Q: What surface does this nanobody cover on its target, a pyridoxamine 5'-phosphate oxidase N-terminal domain-containing protein from unclassified Chloroflexota?

Target sequence: MSDAEKREEFLKQGNVAVLATVDTKGRAHAAPIWYLYEGGQFIMATGRGSQKHKNVEAHPDVTLVVDDRTVPYYAVMARGRVEIGPRLTEEERTRMAVRYLGEELGRTYIARTQGENSVSIRLRPRKIIEYSGRAGRREGG

Starting nanobody, numbered sequentially: QVQLVESGGGLVQPGRSLRLSCAASGYTISNSQLAWYRQAPGKQRELVASILPSGLELYADSVKGRFTISRDNGKNTVYLQMNSLKPEDTAVYYCNVNKRGYWGQGTQVTVSS

Structure prediction before any mutation:
């Protein structure tokens, strides 16, 4: 399996990611976030006015980290400038919720969050860095 | 090191209650997606409850109305209050943080008359 195929399969597993941002006072901020990875783009959402939203509005250059913290370690760090957009479509929201909560709890989540005021955060990475601990550090990392 | 220690299981009669605890060390749970899973013999591990960083609580239909997930950030502990227990709830219960590979040993819950 090629390195690109391994990365693609890892990103499809749906580990909860960490979005690294900078707050309005220039301090580092890191928070859990759900994502979809489709068409070379990471699709995320956050509440309007949340800390994530404020941070990326002021400082749109971010790093998204998706990792596996079990041995052998593996991580994907996607760096780039995010675009803030309207709330995710119902179809996107559903795919995301089912991915992270399964069909049953995902459906409940969607029903209970219909009225949430959210924005999308879309990242087309300028750079992807990978870390693999299995055979020592190789690419990206 | 991250450690999750589940406790509070036991053998109880149908209709009774148990409260499970999961103490986390080496990791702060306060901004995390927390979950309880269960695994009965010969079955796959299934998600039964989750509490999101927002505070939103979510439950599988099989436990909705009977189980309550909660957390105490000051004690770095997540709980599962299990009321009106049924034989079908018999399983080893595991807590989980951020859908990662951090698993404790679990705590056995057995519901039988």
């Amino acid at each position: 399996m090629s390195d690109a195929e391994k990365r693609e399969e890892f990103l499809k597993q749906g580990n909860v990611a960490v979005l690294a941002t900078v707050d309005t006072k220039g301090r580092a901020h890191a928070a859990p976030i759900w994502y979809l990875y489709e068409g070379g783009q990471f699709i995320m959402a956050t509440g309007r006015g949340s800390q994530k939203h404020k941070n990326v509005e002021a400082h749109p250059d971010v790093t998204l980290v998706v990792d596996d913290r079990t041995v052998p370690y593996y991580a994907v760090m996607a760096r780039g400038r995010v675009e803030i957009g309207p709330r995710l479509t119902e179809e996107e929201r559903t795919r995301m919720a089912v991915r992270y909560l399964g069909e049953e709890l995902g459906r409940t989540y969607i029903a209970r969050t219909q009225g949430e005021n959210s924005v999308s955060i879309r990242l087309r990475p300028r750079k992807i860095i990978e870390y693999s601990g299995r055979a020592g550090r190789r690419e990206g990392g | 090191q991250v450690q999750l220690v589940e406790s509070g299981g036991g053998l109880v009669q149908p209709g009774r209650s148990l409260r499970l605890s999961c103490a986390a060390s080496g990791y702060t749970i306060s901004n995390s997606q927390l979950a309880w899973y269960r695994q009965a013999p010969g079955k796959q591990r299934e998600l039964v409850a989750s509490i999101l960083p927002s505070g939103l609580e979510l439950y599988a239909d099989s436990v909705k109305g009977r189980f309550t997930i909660s957390r105490d950030n000051g004690k770095n502990t997540v709980y599962l209050q299990m009321n009106s227990l049924k034989p079908e709830d018999t399983a080893v219960y595991y807590c989980n943080v951020n859908k990662r590979g951090y698993w404790g040993q679990g705590t056995q819950v057995t519901v039988s008359s």

A: It covers a helical face of the target bearing Leu101, Leu105 and Tyr109, along with loops carrying Val16, Trp34 and Arg69. All structures and binding changes here come from computer prediction, not laboratory measurement. Each step is compared with the template, the best design so far.

Q: Does the CDR2 mutation L58F disrupt association with the target?

A: Yes, severely, in the prediction. The binder's Leu58 nestles against the target's Leu101, Leu105, Thr108 and Tyr109. With Phe there, no reliable binding pose emerges, perhaps because a rigid ring cannot fit where leucine does. Leu58 stays.

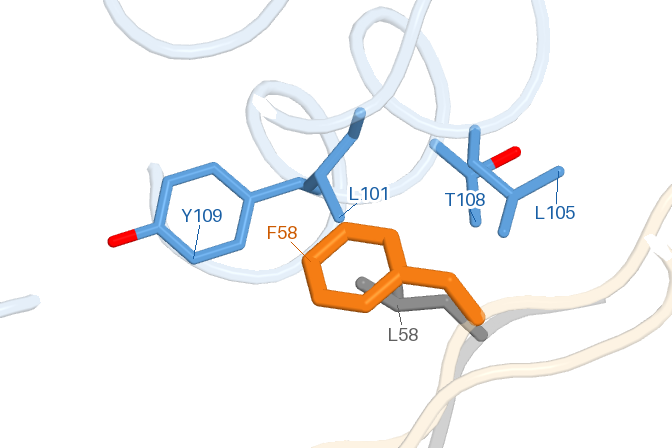
L58F beside the target's Leu101, Leu105, Thr108 and Tyr109, with the old side chain gray, the new one orange and target residues blue. Each close-up shows one of several predicted models, with close polar atoms joined by dashes; the text goes by what most predictions agree on, which may be fewer bonds.

Q: Would Y102V, in CDR3, make a stronger or a weaker candidate?

A: Stronger, the prediction suggests. The binder's Tyr102 rests on the target's Arg69, while Val reaches both Arg69 and Thr70. A compact, branched side chain may sit more snugly against this loop. The variant becomes the template.

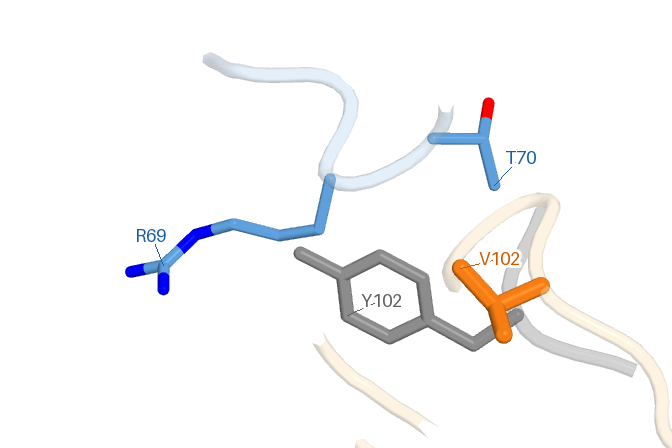
Y102V with the target's Arg69 and Thr70.

Q: Do Y27F in CDR1 and L56F in CDR2 together bring a gain of affinity?

A: No, predicted affinity falls sharply. The binder's Tyr27 lies against the target's Arg69, but Phe27 finds no lasting contact, and Val102 loses the target's Thr70. Phe56 keeps leucine's contacts with the target's Tyr109 and Arg112 and adds Thr113, so touching more residues is no guarantee of improvement. Neither mutation can be blamed alone, and both are dropped.

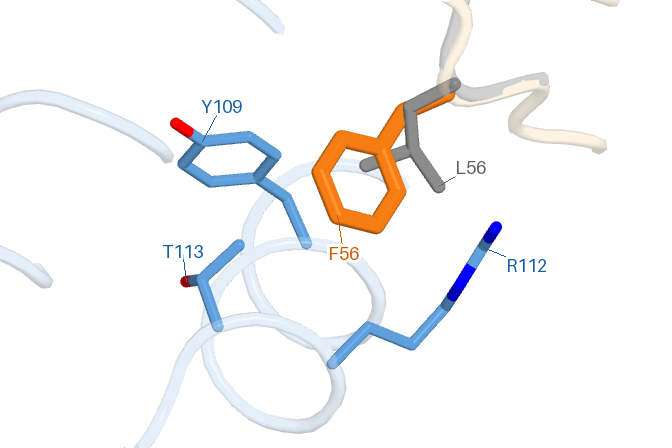
L56F with the target's Tyr109, Arg112 and Thr113.

Q: Is the binder worse than the template after S50F, in CDR2?

A: Yes, it is predicted to bind far worse. The binder's Ser50 only grazes the target's Leu101 and Leu105, and the Phe variant has no dependable pose. Those leucines might seem to invite a hydrophobic partner, but the gap is probably too small for a ring. The template stands.

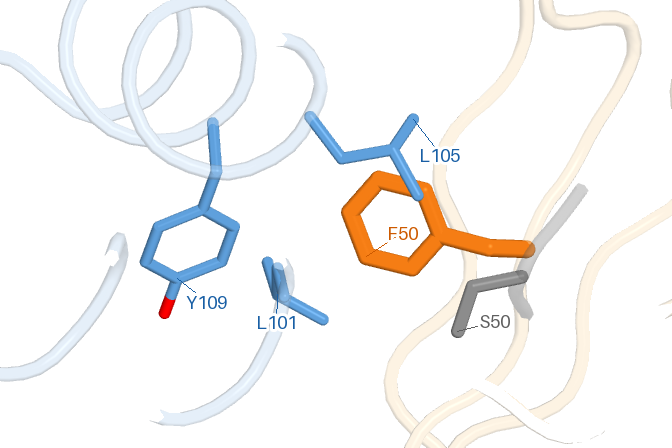
S50F with the target's Leu101, Leu105 and Tyr109.

Q: Do Y59F in CDR2 and N98Y in CDR3 disrupt association?

A: Yes, predicted association suffers badly, and the pose becomes uncertain. In the template, the binder's Tyr59 just brushes the target's Leu105, whereas Asn98 sits against the target's Val16 and shares a backbone hydrogen bond with it. Crowding by Tyr98 is plausible, but the two mutations are not separated. Neither is kept.

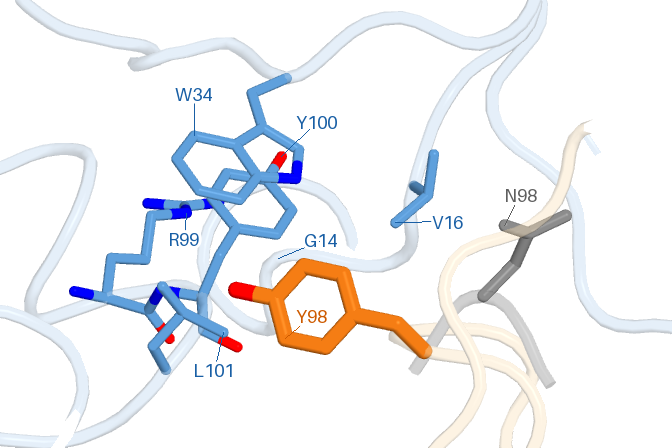
N98Y with the target's Gly14, Val16, Trp34 and Tyr100.

Q: Would R100N, in CDR3, be a stronger or a weaker candidate?

A: Neither; it is predicted to be about equivalent. The binder's Arg100 forms a salt bridge with the target's Asp67 and hydrogen bonds to the backbone of Val16 and Asp67, but lies near the like-charged Arg69. Asn instead leans on Arg69 and bonds with it backbone to backbone. The binder's Lys99 also shifts its hydrogen bond from the target's Gln13 backbone to that of Arg99. Relief from repulsion may offset the lost salt bridge. The template keeps Arg100.

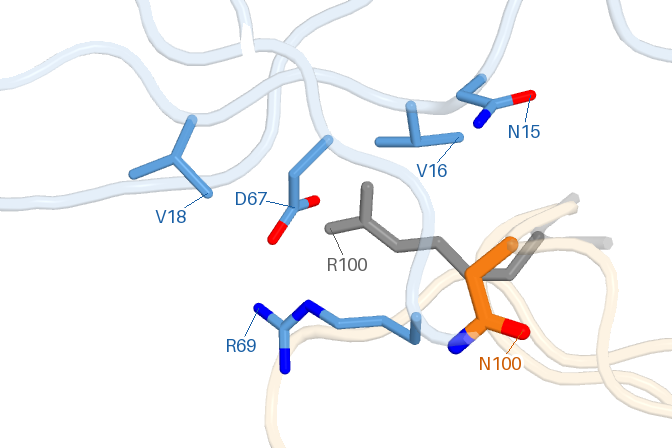
R100N with the target's Val16, Asp67 and Arg69.

Q: Is K99N, also in CDR3, a gain-of-affinity mutation?

A: Yes, predicted affinity improves. The binder's Lys99 hydrogen bonds to the target's Gln13 backbone, while the shorter Asn bonds to the Gly14 backbone; both rest on the target's Tyr100. The binder's Gln1 also gains a backbone hydrogen bond to the target's Tyr73, and Arg100 settles against Asp67. A shorter, uncharged side chain may help CDR3 seat itself. This is the new template.

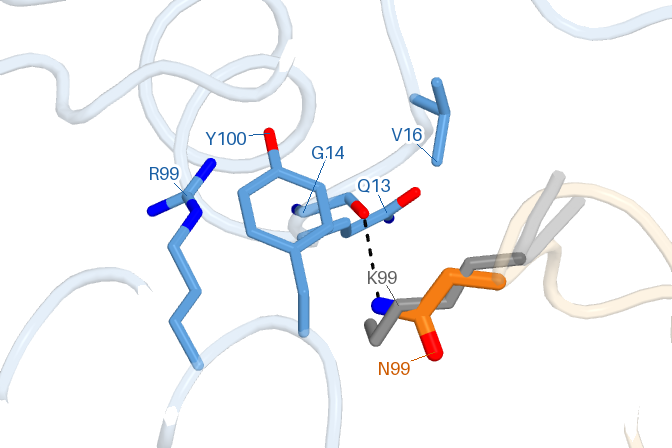
K99N with the target's Gln13, Gly14 and Tyr100.

Q: Is the binder worse after Y27L and N98P together?

A: Yes, far worse by prediction, with no trustworthy pose. The mutations replace the binder's Tyr27, which lies on the target's Arg69, and Asn98, the backbone partner of the target's Val16. Proline lacks a backbone NH and restricts loop shape, which could upset that pairing, though Leu27 may contribute too. Both are discarded.

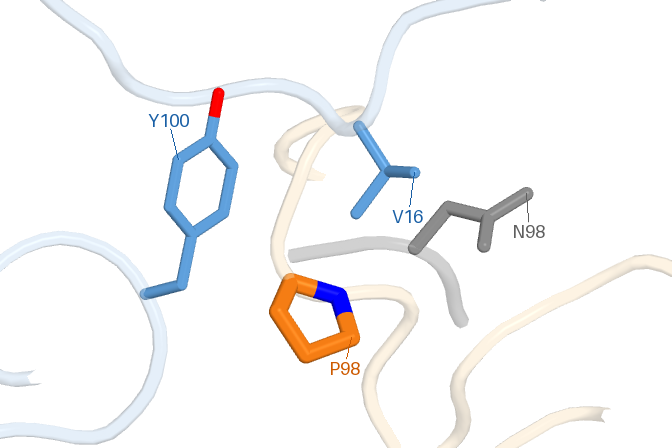
N98P with the target's Val16 and Tyr100.

Q: Do N99H and R100N disrupt association?

A: Yes, predicted association weakens. Like Asn, the binder's His99 bonds to the target's Gly14 backbone and rests on its Tyr100. But the binder's Asn100 only skims the target's Asn15, Asp68 and Arg69, without arginine's salt bridge or hydrogen bonds. The binder's Gln1, Gln33 and Pro53 also lose contacts with the target's Tyr73, Val16 and Pro32, respectively. Here nothing seems to compensate for the lost arginine, and the template stays.

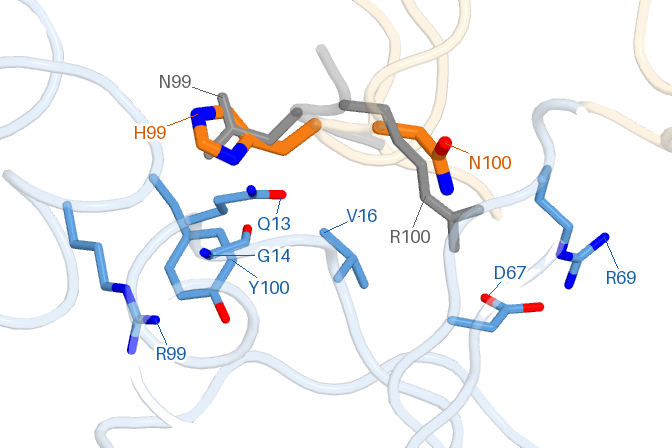
N99H and R100N with the target's Gly14, Val16, Asp67, Arg69 and Tyr100.

Q: Would R100I be a stronger or a weaker candidate?

A: Weaker, according to the prediction. Ile gives up arginine's bonds to the target's Val16 and Asp67 and hardly reaches Arg69. The binder's Asn99 trades packing on the target's Tyr100 for a bond to its backbone, and Gln1 loses the target's Tyr73. A hydrocarbon side chain probably has little to offer this polar patch. It is not adopted.

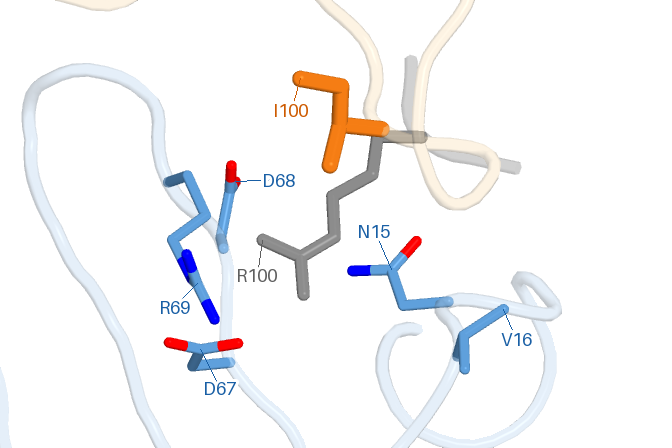
R100I with the target's Val16, Asp67 and Arg69.

Q: Do S50T and R100N together bring a gain of affinity?

A: Yes, the modelled affinity rises. The binder's Thr50, like Ser, only grazes the target's Leu101 and Leu105. Asn100 gives up the salt bridge but hydrogen bonds to the backbone of the target's Asp67 and Arg69, and lies against Arg69. The binder's Asn99 gains a bond to the target's Tyr100 backbone and Val102 gains contact with Arg69, while Gln1, Gln33 and Glu57 lose hydrogen bonds. R100N alone was neutral on an earlier template and S50T is untested alone, so the credit belongs to the pair. Both enter the template.

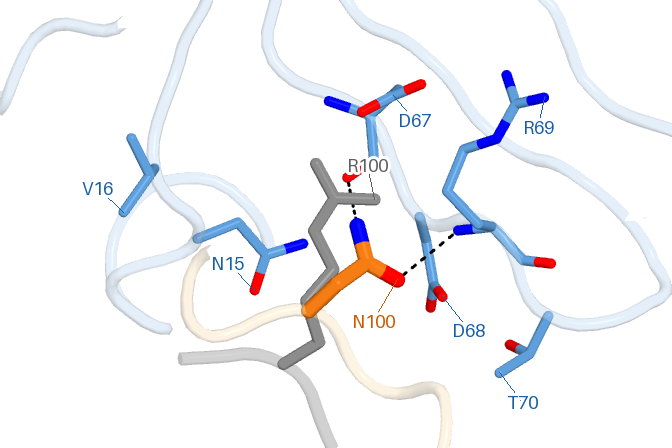
R100N with the target's Asp67, Arg69 and Thr70.

Q: Is the binder worse than the template after Y59S?

A: No, it is predicted to bind about the same. Tyr and Ser both make only glancing contact with the target's Leu105, so the ring appears to add little. The template keeps Tyr59.

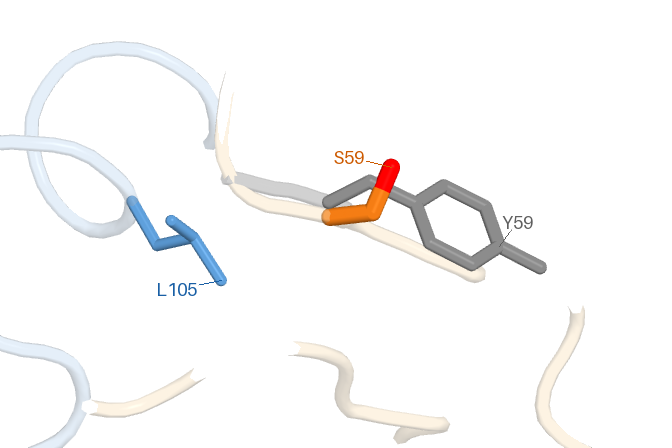
Y59S with the target's Leu105.

Q: Does Y59H disrupt association?

A: No, predicted association is essentially unaffected. His brushes the target's Leu105 just as Tyr does, consistent with a position at the fringe of the interface. Tyr59 again remains.

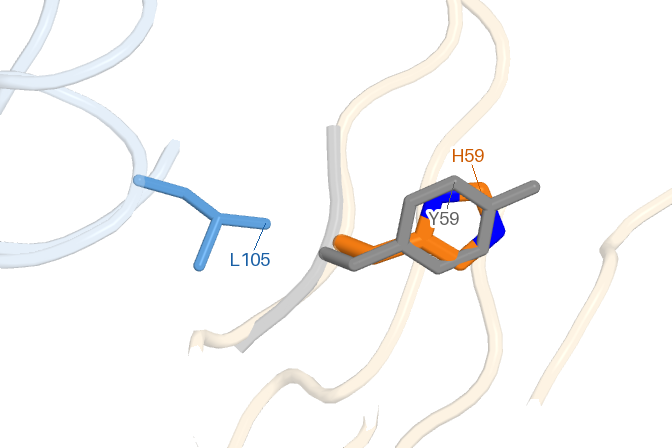
Y59H with the target's Leu105.

Q: Would N99L be a stronger or a weaker candidate?

A: Neither; the prediction puts it level with the template. The binder's Asn99 bonds to the backbone of the target's Gly14 and Tyr100, whereas Leu packs against Val16. The binder's Asn100 exchanges its bonds to the target's Asp67 and Arg69 for a backbone-to-backbone bond with Arg69. Hydrophobic contact can apparently stand in for hydrogen bonding at position 99. The template retains Asn.

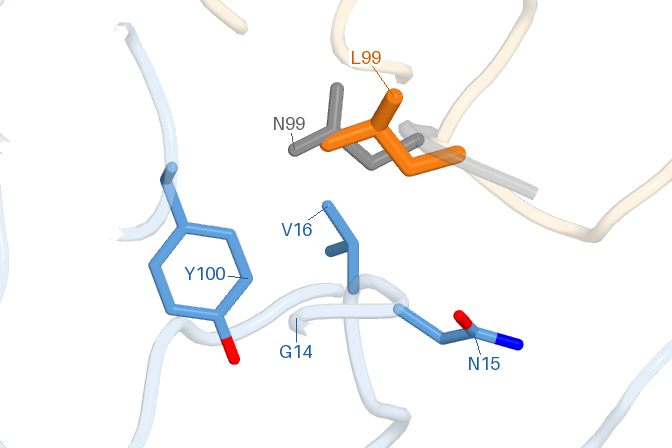
N99L with the target's Gly14, Val16 and Tyr100.

Q: Do N99H and V102Y together bring a gain of affinity?

A: No, they reduce predicted affinity. The binder's His99 keeps the bond to the target's Gly14 but only packs on the target's Tyr100, and Tyr102 keeps Arg69 but loses Thr70. The binder's Tyr27, Gln33 and Glu57 gain hydrogen bonds, yet Val2 leaves the target's Arg69, Gln33 leaves Val16, and Asn98 loses its backbone bond to Val16. The decline fits the earlier preference for Val102, though His99 may share the blame. Neither is kept.

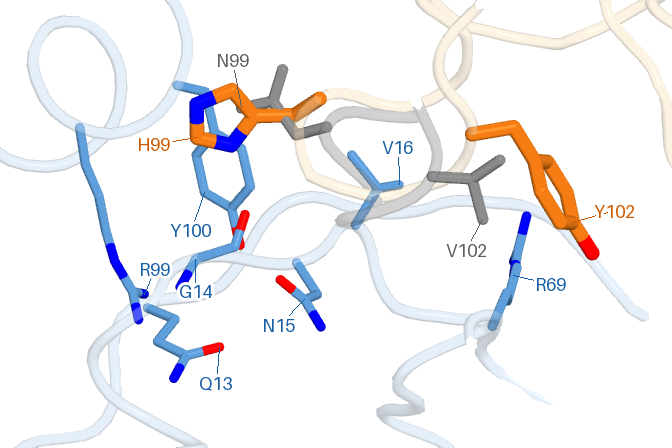
N99H and V102Y with the target's Gly14, Val16, Arg69 and Tyr100.

Q: Is the binder worse after Q33D, in CDR1?

A: Yes, its predicted binding is much worse. The binder's Gln33 hydrogen bonds to the target's Trp34 and packs on Val16; Asp keeps only the bond. Although Glu57 regains a backbone bond to the target's Arg112, the binder's Val2 loses Arg69, and Asn99 and Asn100 lose bonds to the target's Tyr100 and Asp67 backbones. Asp may be too short, and its charge poorly suited to these nonpolar neighbors. Gln33 stays.

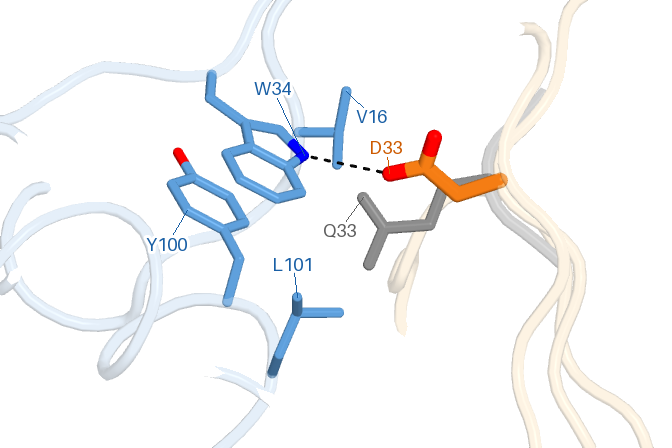
Q33D with the target's Val16, Trp34 and Tyr100.

Q: Which design comes out best overall?

A: The one carrying S50T, K99N, R100N and Y102V. It is predicted to bind far better than the start, with a confidently modelled interface.

Final sequence: QVQLVESGGGLVQPGRSLRLSCAASGYTISNSQLAWYRQAPGKQRELVATILPSGLELYADSVKGRFTISRDNGKNTVYLQMNSLKPEDTAVYYCNVNNNGVWGQGTQVTVSS

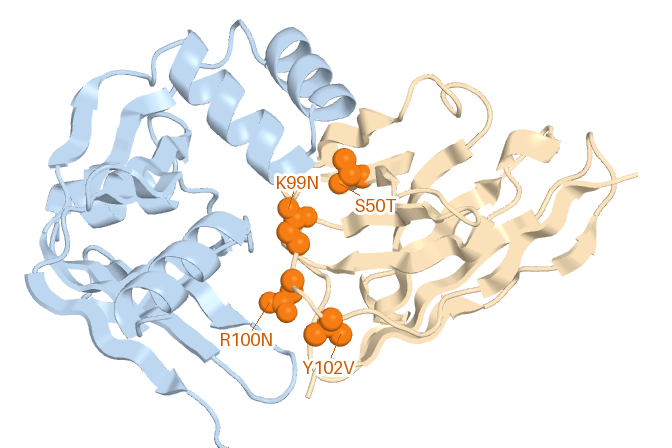
The final complex, with the target pale blue, the binder pale orange and the side chains that differ from the start as orange spheres.

Q: What does this target want from a binder?

A: The predictions favor leucines at binder positions 47, 52, 56 and 58, covering the target's helical face and Trp34, although only Leu58 is tested by a single mutation. They favor a small residue at 50 and Gln at 33, which reaches both Val16 and Trp34 of the target. Position 59 tolerates Tyr, Ser or His.

In CDR3, they favor Asn or Leu at 99, a polar residue at 100 that can bond to the target's backbone around Asp67 and Arg69, and compact Val at 102. The best design pairs Asn100 with Thr50 and needs no salt bridge to the target's Asp67.

They disfavor Phe at 50 or 58, Asp at 33 and Ile at 100. Phe56, His99 and replacements of Tyr27 or Asn98 also call for caution, though each fares poorly only in combination with another mutation and is never tested alone.